Fitting a helical minibinder to BH2864

An interface that mixes oily and polar groups poses a chemical problem: a binder must bury the first without stranding the second away from water. The target, the BH2864 protein of Halalkalibacterium halodurans, offers such a site, largely helical, with aromatic rings and leucines among glutamines, a histidine and charged residues. All structures and binding effects described here come from computational prediction, and none from experiment.

Target sequence: MYVTLKELSDYLELPEAYLENQIQAGHVKAYFIDGTYVVNQASFAWYKEQLDKKREESRREEQELPEDWDAKDED

Starting minibinder, 74 residues: SMSIIDQIMFLTFLTRQAANNGATENQVNSLISQVESLMKKAPKKKRKKLRSLKKMLLKIRRKVRRKKKKKKKQ

Structure prediction before any mutation:
């Protein structure tokens, strides 16, 4: 499923500028159509799943403060 | 702006793609530069992960350079 750069940014919750830089560096395959980049969202499905898991872990561990967090090794 | 965690996860994803699908030397060097830049900003705890990513990228770069060297000899 192909989406615009803006749609990918909304999907991953990552800045457009960051994703655009990765496209320009050749790390993200994209097509330039009608003045915008179009990318295959399916290429990010595994990454999105990992990202959602990590963001949920962070929310659940709300005590992720700098003071004593580094003393723990596990989730 | 993008969190350190989000950046580490994206670079991990790109590194896996480079290992699995192949990459040019320029692409690998670009990834190494991004990892090094992030290490300057990251807390000490996160630098261990970033060093691991850099190690993987350096291994990939050695492979790419060996292939280029063999091509030139042929």
């Amino acid at each position: 499923m192909y989406v615009t750069l803006k749609e990918l940014s909304d999907y991953l919750e990552l800045p457009e500028a960051y994703l655009e830089n990765q496209i320009q560096a050749g790390h993200v395959k994209a097509y330039f159509i009608d003045g915008t980049y179009v990318v295959n969202q399916a290429s990010f499905a595994w990454y999105k799943e990992q990202l959602d898991k990590k963001r949920e872990e962070s929310r659940r561990e709300e005590q992720e403060l700098p003071e004593d967090w580094d003393a723990k090794d596990e989730d | 702006s993008m969190s350190i965690i989000d950046q580490i996860m994206f670079l991990t994803f790109l590194t896996r793609q480079a290992a699995n699908n192949g990459a040019t030397e320029n692409q690998v060097n670009s990834l190494i530069s991004q990892v090094e830049s992030l290490m300057k900003k990251a807390p000490k705890k996160k630098r261990k992960k970033l060093r691991s990513l850099k190690k993987m990228l350096l291994k990939i770069r050695r492979k790419v350079r060996r292939k280029k060297k063999k091509k030139k000899k042929q």

The binder meets the target mainly through its first and second helices. Substitutions are always in the binder, and each mutant is made from and compared with the template, the best design so far.

The first mutant combines F13S and L31N. F13, on the first helix, lies against target F44 and Y47, while L31, on the second, rests on target H27. Predicted binding is greatly reduced, and the complex has no reliable arrangement. Swapping hydrophobic side chains for small polar ones probably removes packing, though the blame cannot be divided.

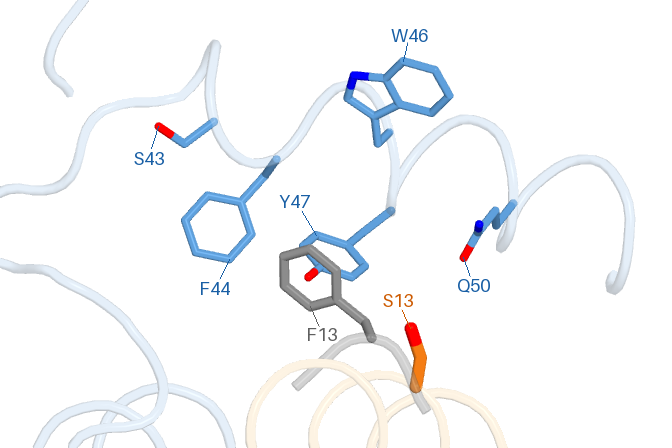
F13S near target F44, W46 and Y47, with the old side chain gray, the new one orange and target residues blue. Here and below, any dashes link polar atoms that lie close in one sampled model; some don't hold up in repeat predictions, and the text doesn't count them.

S30D alters a second-helix serine that hydrogen bonds to target H27. The substitution is predicted to be helpful, and it enters the template. Aspartate keeps the bond and also presses against the histidine, so the gain plausibly comes from a closer fit and a carboxylate that accepts hydrogen bonds well.

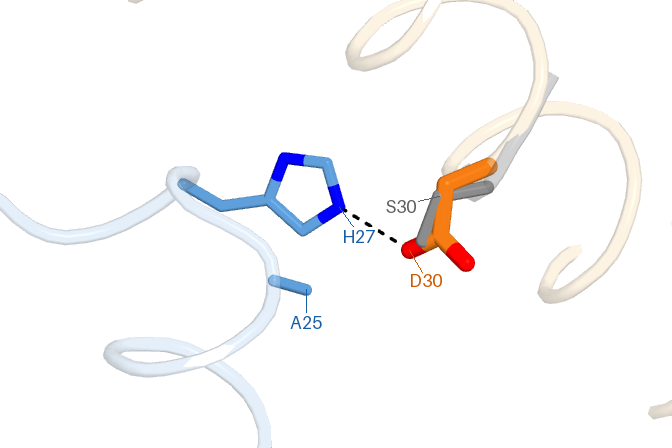
S30D beside target A25 and H27.

F10R replaces a first-helix ring nestled among target L14, Y18, L19, Q22, V28, F44 and Y47. A large predicted loss follows. No dependable binding mode emerges, presumably because this mostly nonpolar pocket cannot compensate a buried charge.

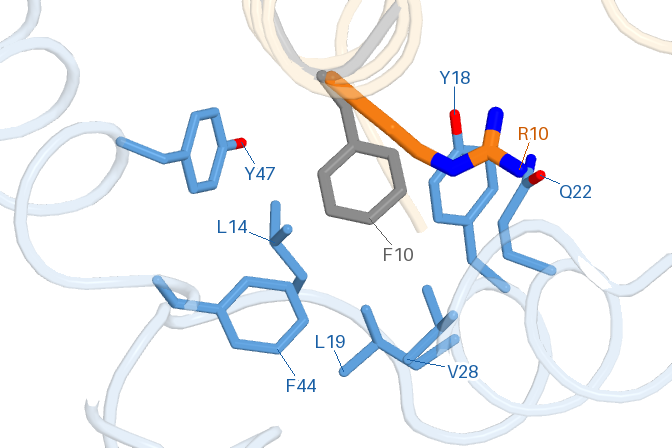
F10R laid onto the template's pose, among target L14, Y18, L19, Q22, V28, F44 and Y47.

F10N puts a small, neutral amide in the same pocket, and is predicted to be very harmful. Asparagine contacts and hydrogen bonds to target Y18 and Y47 but misses the rest of the lining. Those bonds apparently cannot repay the lost hydrophobic burial.

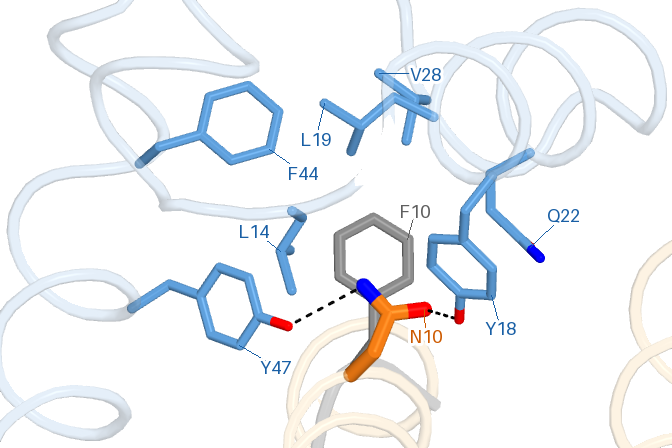
F10N among target L14, Y18, L19, Q22, V28, F44 and Y47.

Next, I5V shortens a first-helix residue touching target K54, and L31Y enlarges the leucine on target H27. Predicted binding falls sharply. Both new residues keep their partners, yet F10 loses target L14 and F44, and binder Q27 stops leaning on the histidine. Either substitution may disturb how the binder sits.

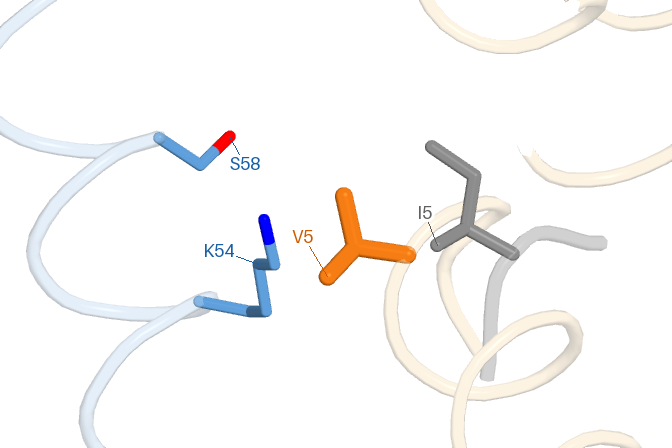
I5V beside target K54 and S58.

F10Y adds just a hydroxyl to the ring in the pocket between target Y18, F44 and their neighbors. The predicted loss is large, with no trustworthy placement of the binder. Together with arginine and asparagine, this suggests a snug cavity that favors a purely nonpolar occupant.

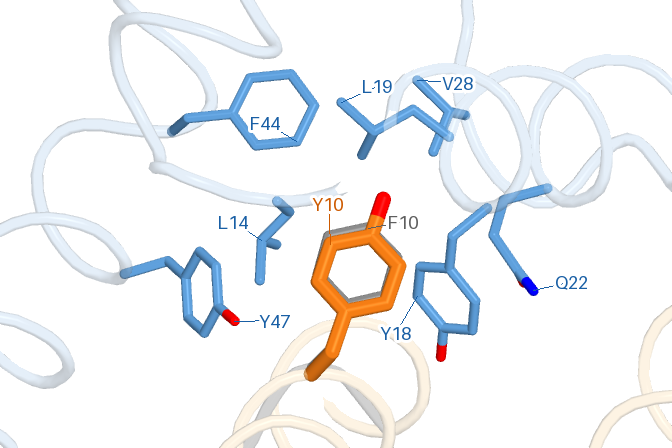
F10Y among target L14, Y18, L19, Q22, V28, F44 and Y47.

Q27H is paired with L31Y. Binder Q27, on the second helix, hydrogen bonds to the backbone of target G26 and lies against G26 and H27, the latter shared with L31. The pair is predicted to be very harmful. The new histidine bonds to the backbone of target A25 instead, and the tyrosine stays on target H27. Elsewhere, F10 loses target F44 and binder Q34 its bond to target Q22, so the larger rings may unsettle the wider fit.

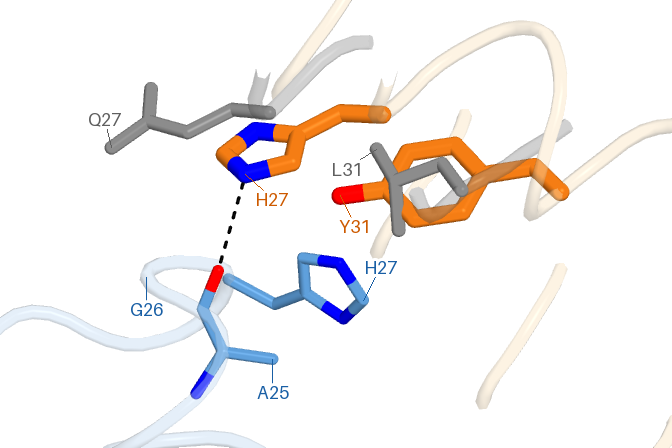
Q27H and L31Y beside target A25, G26 and H27.

D30A with L31Y changes neighbors that both contact target H27, the aspartate through a hydrogen bond. Predicted binding is much reduced. Alanine cannot make that bond and only grazes the histidine, while tyrosine maintains contact. F10 again loses target F44, and Q34 its bond to target Q22, a recurrence that casts suspicion on the tyrosine without isolating it.

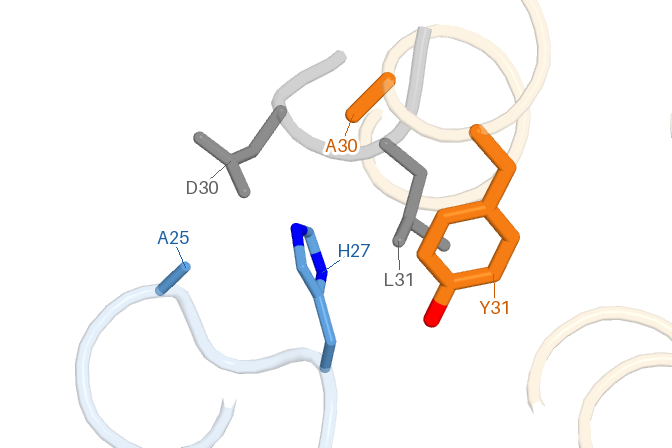
D30A and L31Y beside target A25 and H27.

S1L changes the binder's first residue, which only brushes target P15, and comes with L31N at the leucine on target H27. The result is a predicted loss. The new leucine finds no lasting partner, the asparagine scarcely reaches the histidine, and F10 loses target L14 and F44. Weaker packing at position 31 is a plausible cause, although S1L may contribute.

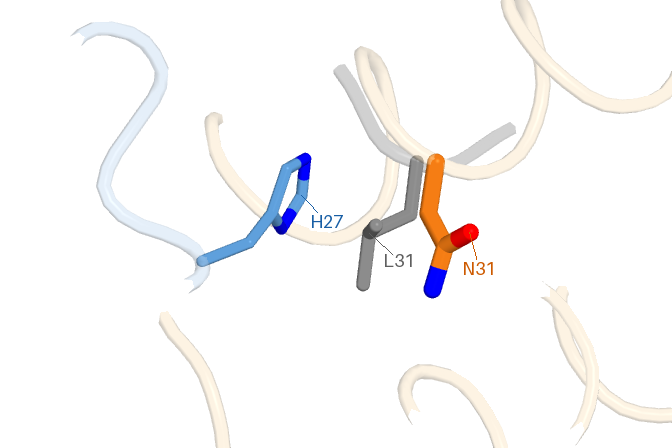
L31N beside target H27.

D30L with L31Y replaces both the hydrogen bond and the leucine contact at target H27. Predicted binding is greatly reduced, and the docking becomes uncertain. Leucine has no side-chain acceptor, and the added bulk of the pair may crowd the target's loop.

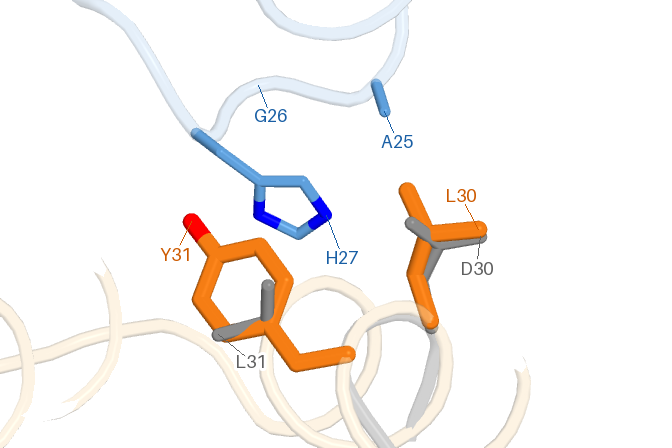
D30L and L31Y laid onto the template's pose, beside target A25, G26 and H27.

D30E and Q34W alter second-helix residues that hydrogen bond to target H27 and Q22, respectively. Together they bring a large predicted loss and leave no credible complex. Glutamate keeps the charge but may overreach, while tryptophan may be too bulky for the glutamine's place.

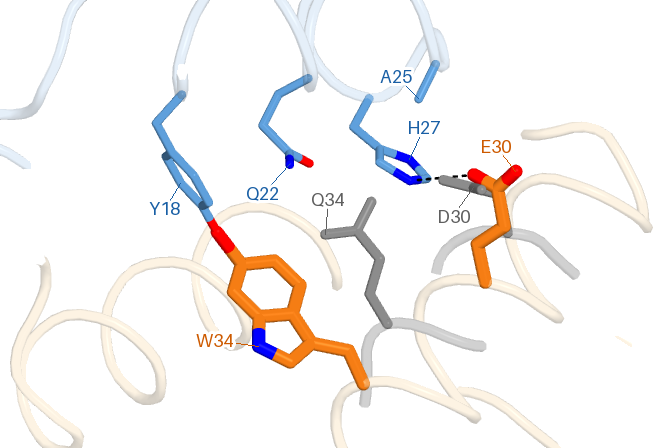
Q34W and D30E near target Y18, Q22, A25 and H27.

R16Q replaces a first-helix arginine lying against target W46. It is predicted to be harmless, though the template stays as it is. Glutamine makes only a glancing contact with the tryptophan, suggesting that the arginine adds little there.

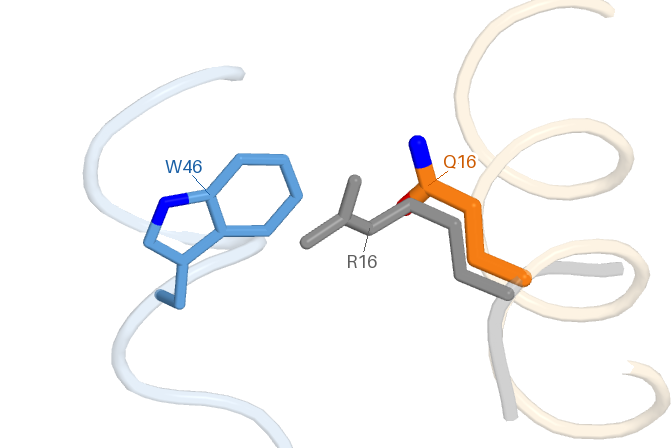
R16Q beside target W46.

R16Q at target W46 returns with K49E, a charge reversal at a third-helix lysine that has no regular target partner. Predicted binding is essentially unchanged, and neither is carried forward. Both new residues lack persistent contacts, while binder L14 gains one with target Q22. These positions seem to lie outside the essential interface.

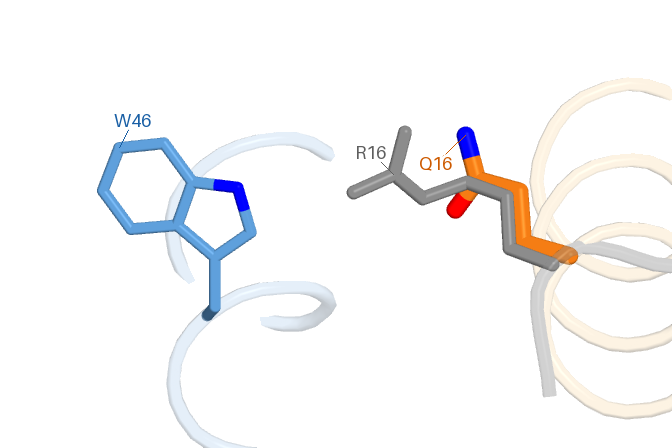
R16Q, from the mutant that also carries K49E, beside target W46.

Q27E and Q34M replace the glutamines that hydrogen bond to the target's G26 backbone and Q22. The combination is predicted to be harmful. Both bonds vanish: glutamate merely rests on target H27, and methionine skims target Y18, Q22 and H27. Binder I5, F10 and D30 also lose some packing. Neither new side chain normally donates a hydrogen bond, which may explain the loss.

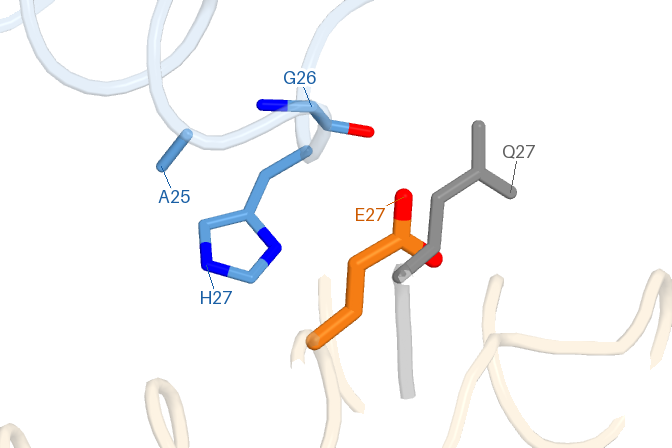
Q27E beside target A25, G26 and H27.

M2N replaces a methionine in the binder's opening loop that covers target L14, P15 and Y18, and Q7E changes a first-helix glutamine in faint contact with Y18. Predicted binding is improved, and both join the template. Asparagine has no consistent partner and binder D6 loses touch with target L14, but glutamate now settles against Y18. That contact may help, though it does not clearly explain a gain despite lost packing, and neither substitution can be credited alone.

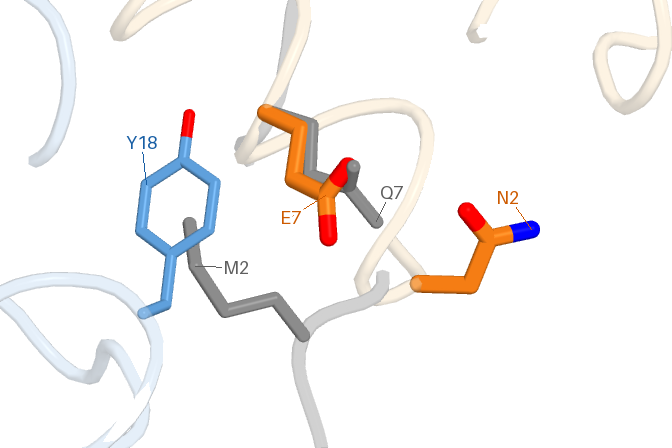
M2N and Q7E near target Y18, with the old binder laid onto the new pose.

D6S replaces the first-helix aspartate that forms a salt bridge with target R55. It is predicted to be very harmful. The bridge disappears, the binder shifts, and the backbone at position 6 hydrogen bonds to target Y47. The charge pair probably helps hold the helix in register.

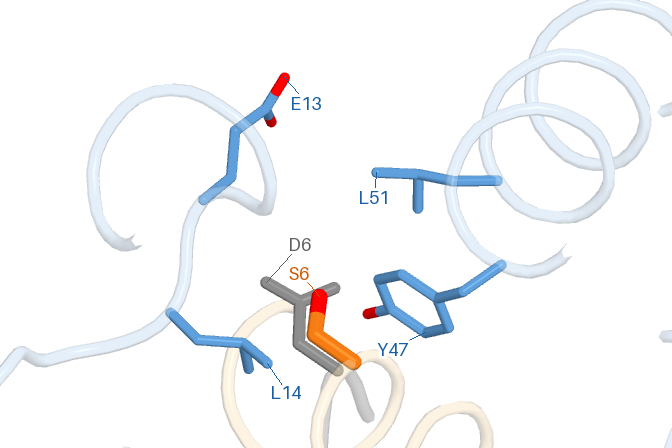
D6S near target E13, L14, Y47 and L51, with the old binder laid onto the new pose.

The best design overall carries M2N, Q7E and S30D. Its predicted binding is greatly improved over the start, and its interface is modelled with confidence.

Final sequence: SNSIIDEIMFLTFLTRQAANNGATENQVNDLISQVESLMKKAPKKKRKKLRSLKKMLLKIRRKVRRKKKKKKKQ

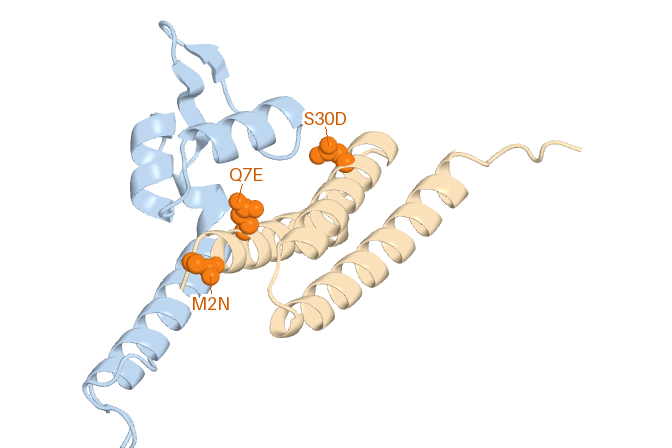
The final complex, with the target pale blue, the binder pale orange and side chains that differ from the start as orange spheres.

For this target, the predictions favor a hydrophobic center held by well-placed polar contacts. Single substitutions give the firmest lessons: phenylalanine at binder position 10 for the nonpolar pocket, aspartate at 6 for target R55, and aspartate over serine at 30 for target H27. Combined substitutions support, less directly, phenylalanine at 13 against the target's aromatic rings, leucine at 31 against its histidine, glutamines at 27 and 34 for hydrogen bonding, and asparagine at 2 together with glutamate at 7. Binder M9 and L14 add packing but are untested, while positions 16 and 49 appear tolerant. The predictions argue against polar or charged groups at position 10, even an added hydroxyl, against removing the salt bridge, and, more tentatively, against extra bulk around target H27.